Researcher: The target is putative head decoration protein D from Prokaryotic dsDNA virus sp.

Target sequence: MPVTAFEPKRLSDLLKFTEEDALDKGYILDFVTVNESAATDYEIGMLVGQVTANSKYKISDPNATDGSEDIAFVVLENISVPATTDTQVKVLVRGKATVADDALVLGDHTLADATAALNAMNPPVLVDEQV

Starting nanobody sequence: DVQLQASGGGSVQAGGSLRLSCVASQNLDDFSLVGWYRQVPGSQRERVALIYKGRPYYAGSVEGRFTISRDNAKNSIYLQMNNLKPEDSAVYYCRAVSKKGYWGQGTQVTVSS

The predicted pose of the binder on its target:
């Protein structure tokens, strides 16, 4: 079945920009290696955490106990991750940026969880309901 | 609907102290994150200090000089600001976050040399 009936998220829905190009001014985009036990469609605004045992990433679940319960990064692309397959996923690694709170895909996390994790980055990433 | 009212701003000479207060309209136990942010005109708002799950976090530029605290009995969030510098001049906003985030109205802090 075609997916053209569903509008994918756009990076501009998540990242707030100043009058100047914020991507050039204050943050670093990079890739992390993700491995999921089941095929997972990643979208912009999802949150990943690092599994301590193998240093790979998966969707952060606050109920996990493998290290991935701690939010590490925000996903910056829409990408299908096959089951048990190392996949490079673009994330916001660090940088001076503001993200829209309603564009985050929190799962079982609260907005407070995401705000704390992003504000703890160096430099901090802000979470705000206003662009 | 949550209301946050910030107060305690004012003018002070460099090296001085101020204490900001923010009163919430409901129980602070409902919020796992509370904090203070500041904004200079023409710039983005920046994080100054927050408490998340009982643990404080500070911007590097204020660490050692500012202390965030909360008093759940008074539904209040405080920012004790010591050894103030002209660079600390800004509008200060309090924030409380759970499933939704709320901002207080700003209070102006002005530090003169």
């Amino acid at each position: 079945m075609p997916v053209t009936a569903f509008e994918p998220k756009r990076l501009s829905d998540l990242l707030k920009f100043t009058e100047e190009d914020a991507l050039d001014k204050g943050y670093i985009l990079d890739f992390v290696t993700v491995n999921e036990s089941a095929a997972t469609d990643y979208e912009i605004g999802m949150l990943v955490g690092q599994v301590t045992a193998n240093s790979k990433y998966k969707i952060s679940d606050p109920n996990a106990t493998d290290g991935s319960e701690d939010i590490a990064f925000v996903v910056l692309e829409n990408i299908s991750v096959p089951a048990t397959t190392d996949t490079q996923v673009k994330v916001l690694v660090r940088g001076k940026a503001t993200v829209a709170d309603d564009a985050l895909v929190l799962g079982d996390h609260t907005l407070a969880d995401a705000t704390a994790a992003l504000n703890a980055m160096n430099p901090p990433v802000l979470v705000d309901e206003q662009v | 609907d949550v209301q946050l009212q910030a107060s305690g701003g004012g003018s002070v000479q460099a090296g001085g102290s101020l204490r900001l207060s923010c009163v919430a309209s409901q129980n602070l136990d409902d919020f796992s994150l509370v904090g203070w942010y500041r904004q200079v005109p023409g710039s983005q708002r920046e994080r100054v200090a927050l408490i998340y799950k009982g643990r404080p976090y500070y911007a590097g530029s204020v660490e050692g000089r500012f202390t965030i605290s909360r008093d759940n009995a008074k539904n209040s969030i405080y920012l004790q600001m010591n050894n103030l510098k002209p660079e600390d001049s800004a509008v200060y906003y309090c924030r409380a976050v759970s499933k939704k985030g709320y901002w207080g109205q700003g209070t102006q802090v002005t530090v003169s040399s």

Modeller: Every structure here, and every gain, loss or unchanged result, is computed rather than measured.

Researcher: What does L50N+Y52F do in the binder's CDR2?

Modeller: This candidate is predicted to bind more weakly. Originally, binder L50 rests against target N119, while binder Y52 covers target A112, D113 and A116 and hydrogen-bonds to D113. The changes make one side chain polar and remove the other's hydroxyl. The candidate cannot be placed reliably, so its new contacts are unknown.

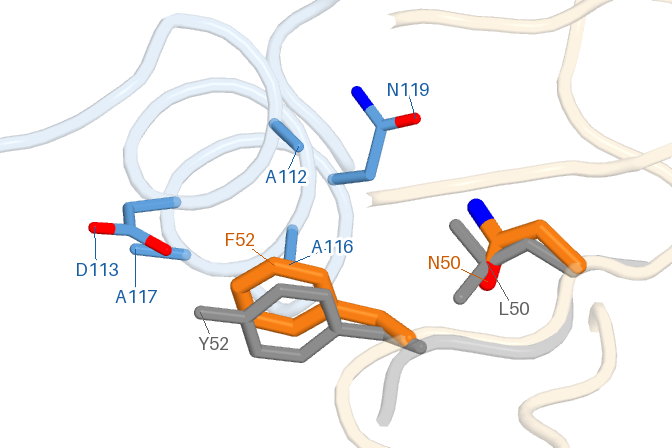
L50N+Y52F on the earlier pose near target D113 and N119, with old side chains gray, new ones orange and target residues blue. Here and below, any dashes link polar atoms that lie close in one sampled model; the text follows the consensus of the predictions, so the two can differ.

Researcher: What about S98Y in CDR3?

Modeller: The modelled interface deteriorates sharply against the start, still the running best. Binder S98 makes backbone-to-backbone hydrogen bonds with target L111 and A112. Tyrosine could in principle keep those, but no dependable pose emerges to explain the loss.

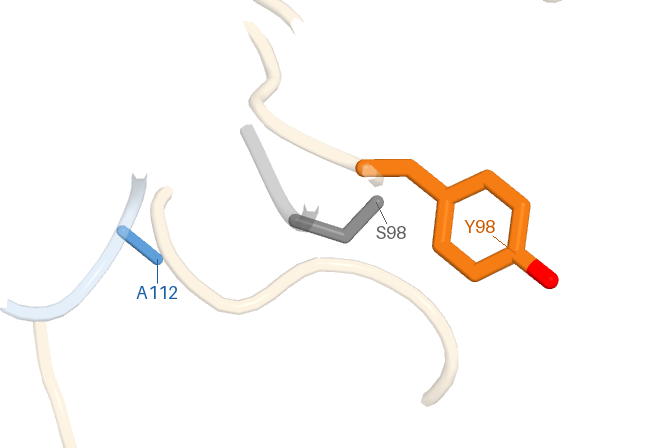
S98Y overlaid on the earlier pose beside target A112.

Researcher: And K99R, next along the loop?

Modeller: It is predicted to bind much more weakly. Binder K99 only grazes target L111, and arginine keeps the positive charge, yet the binding geometry becomes uncertain. That faint contact doesn't account for the drop.

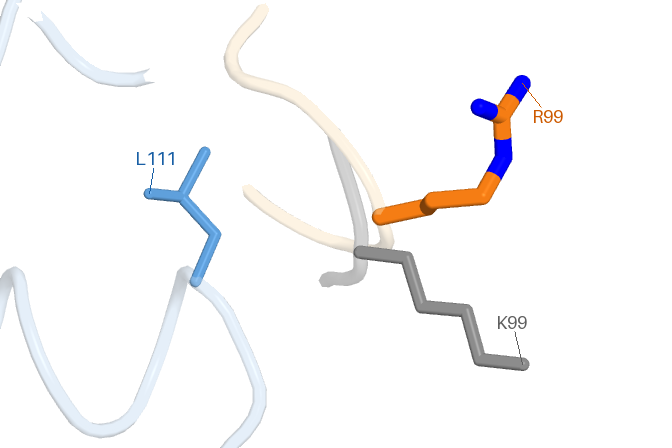
K99R overlaid on the earlier pose beside target L111.

Researcher: How do they fare together, as S98Y+K99R?

Modeller: The modelled interface deteriorates greatly. Both side chains grow where the loop meets target L111 and A112, and no trustworthy arrangement results. Neither change rescues the other.

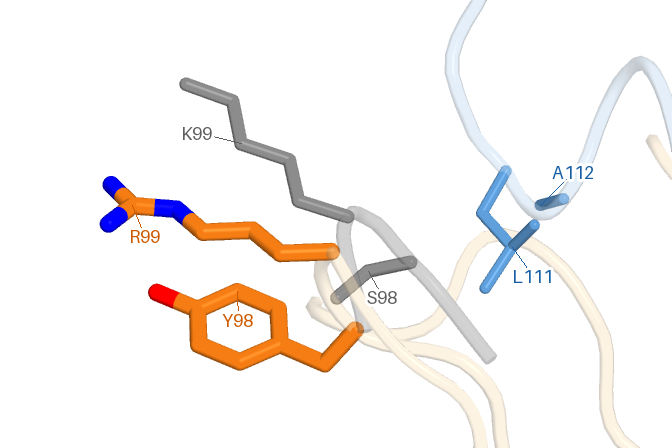
S98Y+K99R on the earlier pose, with target L111 and A112.

Researcher: What happens with Y52G in CDR2?

Modeller: Predicted binding is far weaker, with no settled pose. Glycine removes both the ring lying on the target helix and the hydroxyl bonded to target D113. Those losses, perhaps with added loop flexibility, are a plausible cause.

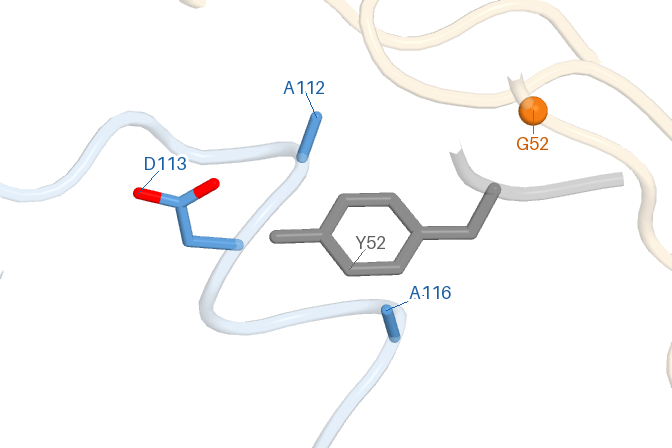
Y52G on the earlier pose, with target A112, D113 and A116.

Researcher: And Y52F alone?

Modeller: This too is predicted to bind much more weakly, and its placement is unclear. Phenylalanine keeps the ring, which suggests that the hydroxyl's bond to target D113 matters. The contacts don't reveal why the loss is milder alongside L50N.

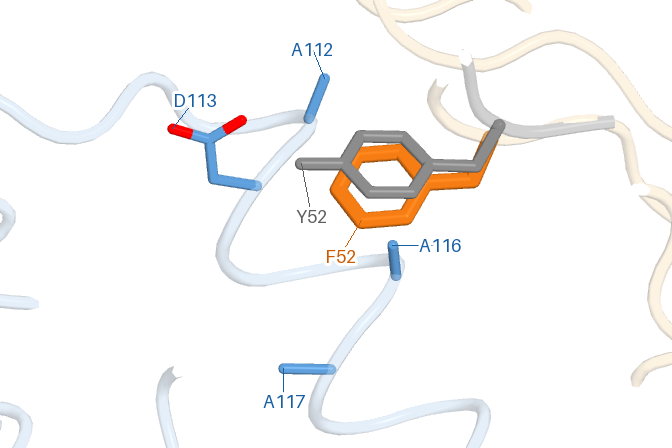
Y52F on the earlier pose, with target A112, D113, A116 and A117.

Researcher: What does S98Y+K100Y do in CDR3?

Modeller: The modelled interface improves greatly, and this becomes the running best. Binder Y98 keeps the backbone bonds to target L111 and A112 and adds packing against target T110, as a broad ring can. Binder Y100, like the lysine before it, only brushes target L111. Since S98Y alone does badly, K100Y makes the difference in this pairing, though its contacts don't show how.

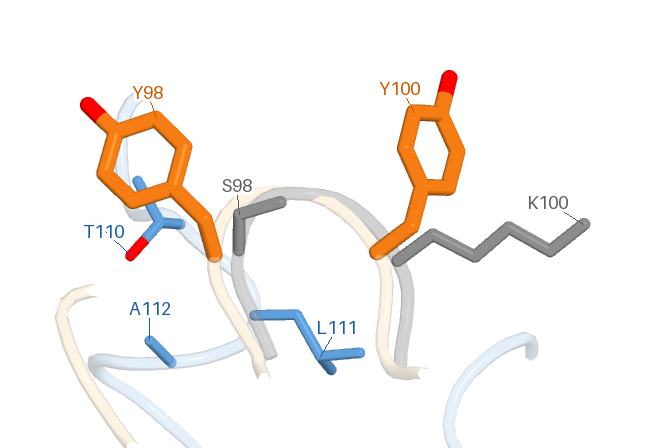
S98Y+K100Y beside target T110, L111 and A112.

Researcher: How does K99R behave on that background?

Modeller: It is predicted to bind more weakly than the running best. Binder K99 skims target T110 and L111, whereas arginine skims only L111. Elsewhere, binder K53 gains a salt bridge to target D113, but binder Y37 loses its packing on target L126, and binder W103 its hydrogen bond to target D128. The binder may shift, at a net cost to its framework contacts.

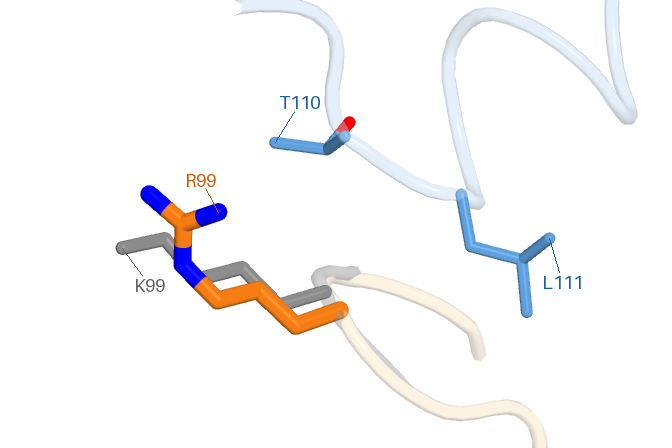
K99R beside target T110 and L111.

Researcher: What about L33V+V97L, in CDR1 and CDR3?

Modeller: The modelled interface deteriorates severely, leaving no reliable pose. Binder L33 lies against target A112, T115 and A116, and binder V97 against target L111 and A112. Both replacements remain hydrophobic, so shape probably matters along this helix, but neither can be blamed individually.

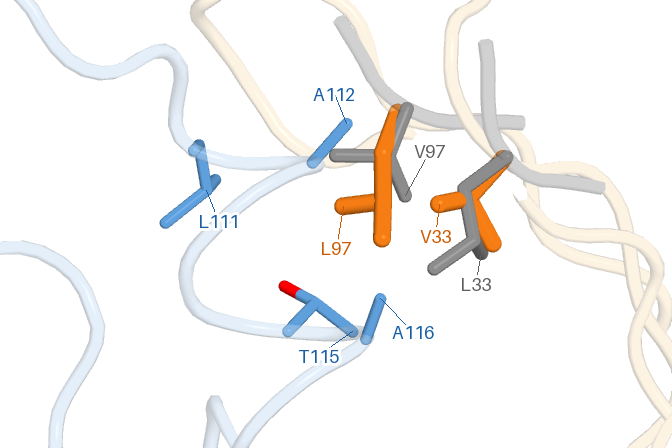
L33V+V97L on the earlier pose, with target L111, A112, T115 and A116.

Researcher: And R95K, at the base of CDR3?

Modeller: This candidate is predicted to bind more tightly, so R95K joins S98Y+K100Y in the running best. Lysine hydrogen-bonds to the backbone of target V127, just as arginine does. Its smaller charged tip may fit better beside that strand, although the unchanged contact leaves the gain unexplained.

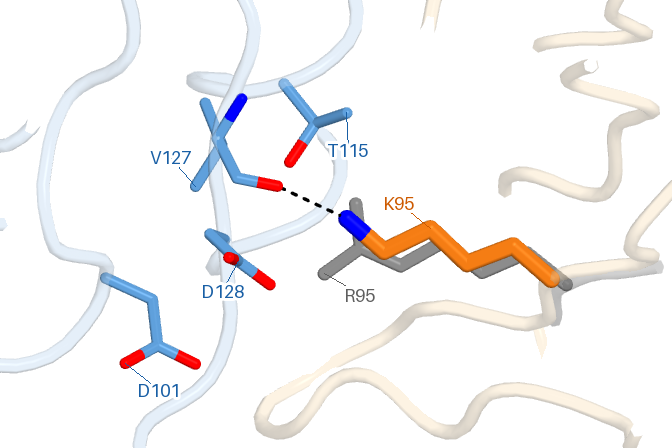
R95K among target D101, T115, V127 and D128.

Researcher: What does restoring serine with Y98S do?

Modeller: Predicted binding weakens. Binder Y98 presses on target T110 and pairs its backbone with target L111 and A112, while serine now makes only glancing contact with them. The ring may help hold the loop where those backbone bonds can form, and Y98 stays.

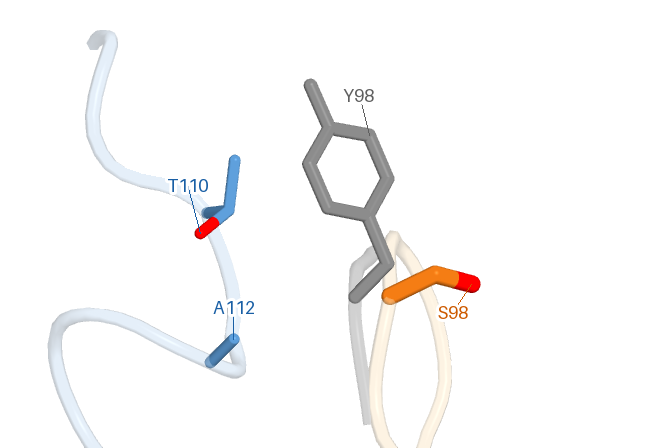
Y98S beside target T110 and A112.

Researcher: And V97Y+Y98S?

Modeller: Here the modelled interface deteriorates heavily, with no credible placement. The drop exceeds that of Y98S alone, suggesting that tyrosine is too bulky where binder V97 nestles against target L111 and A112.

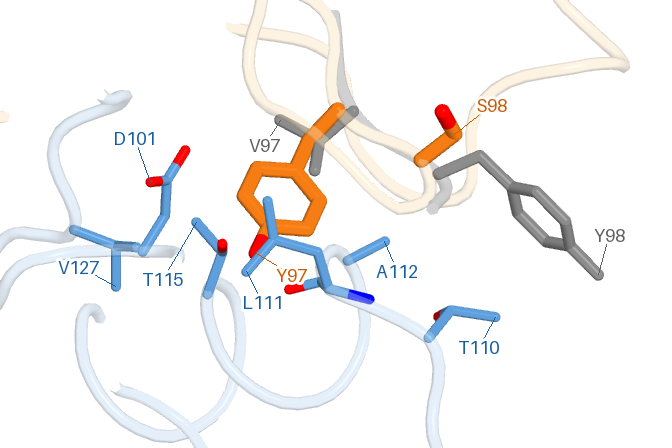
V97Y+Y98S on the earlier pose, near target T110, L111, A112 and T115.

Researcher: What comes of K53T+Y100E, in CDR2 and CDR3?

Modeller: The candidate is predicted to bind far more weakly, and its contacts are unresolved. In the running best, binder K53 forms a salt bridge with target D113, which threonine cannot supply. Glutamate replaces a ring with a negative charge near target L111. Either change could be responsible.

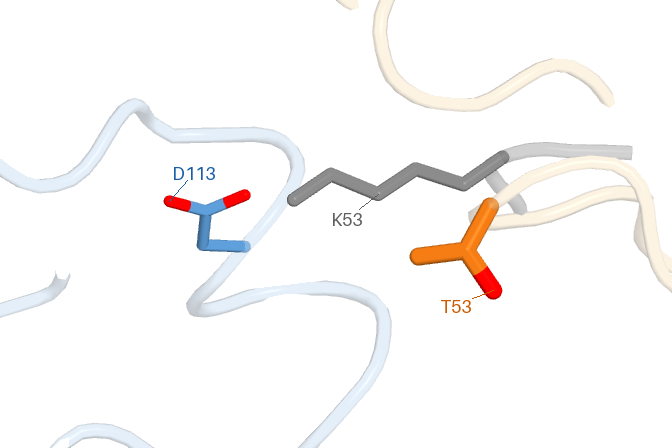
K53T overlaid on the earlier pose beside target D113.

Researcher: How about Y98I?

Modeller: The modelled interface deteriorates markedly, without a convincing pose. Isoleucine branches close to the backbone and may reproduce neither tyrosine's packing on target T110 nor its backbone pairing with target L111 and A112. Hydrophobicity alone seems insufficient.

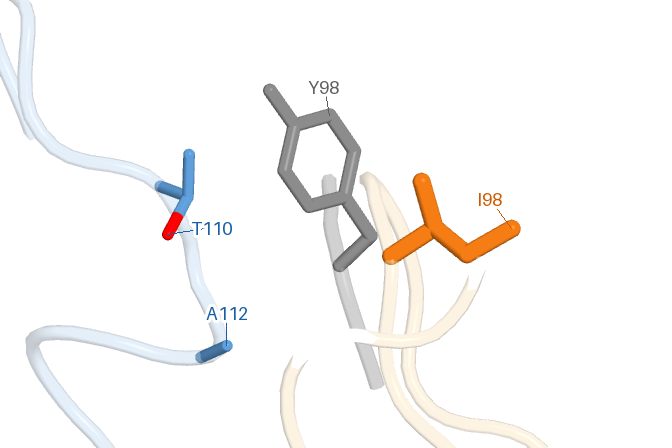
Y98I beside target T110 and A112.

Researcher: What about S32D+Y100P, in CDR1 and CDR3?

Modeller: Much weaker binding is predicted, with the geometry undetermined. Binder S32 lightly touches target T110 and A112, and binder Y100 grazes target L111. Aspartate might repel nearby target D113, and proline might distort CDR3, but their effects can't be separated.

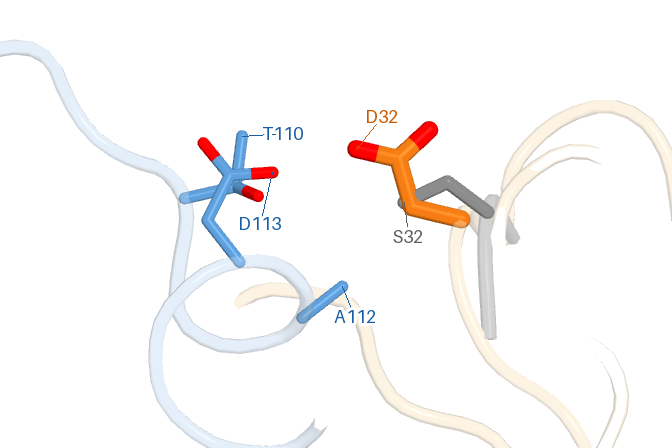
S32D on the earlier pose, with target T110, A112 and D113.

Researcher: And L33Q+Y98S?

Modeller: It is predicted to bind much more weakly and has no clear pose. Besides losing the ring on target T110, it puts a polar amide where binder L33 meets target A112, T115 and A116. Y98S alone costs less, so glutamine probably suits this largely nonpolar patch poorly.

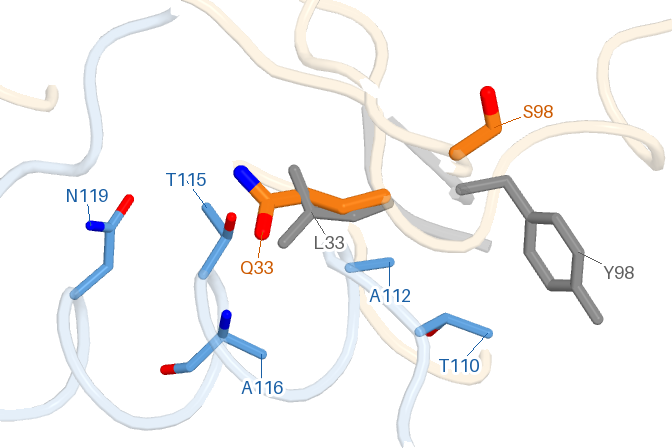
L33Q+Y98S on the earlier pose, near target T110, A112, T115 and A116.

Researcher: Which design is best overall?

Modeller: The one carrying R95K+S98Y+K100Y. It is predicted to bind far more tightly than the start, and its interface is modelled with confidence.

Final sequence: DVQLQASGGGSVQAGGSLRLSCVASQNLDDFSLVGWYRQVPGSQRERVALIYKGRPYYAGSVEGRFTISRDNAKNSIYLQMNNLKPEDSAVYYCKAVYKYGYWGQGTQVTVSS

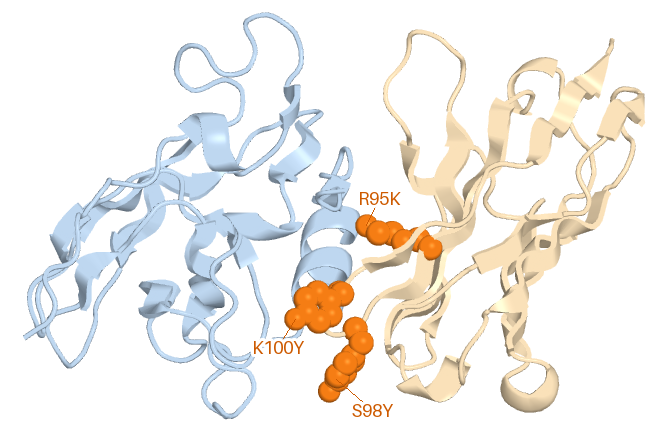
The whole final complex, with the target pale blue, the binder pale orange and side chains that differ from the start as orange spheres.

Researcher: What does this target want from a binder?

Modeller: The predictions favor close coverage of the target helix from L111 to N119. Binder L33 and V97 supply fitted aliphatic side chains, while binder Y52 offers target D113 a hydroxyl and binder K53 offers it a positive charge. Binder Y37, R47 and L50 surround target N119, and binder Q44 and W103 rest on target F17 and E129, respectively.

In CDR3, they favor lysine at 95 for the backbone of target V127, and tyrosine at 98, accompanied by tyrosine at 100, to cover target T110 while keeping the backbone bonds. They disfavor removing the hydroxyl at binder position 52, arginine at 99, and serine or isoleucine at 98 once Y100 is present. With less certainty, because the evidence comes from paired changes, they also argue against a polar residue at 33 or extra bulk at 97.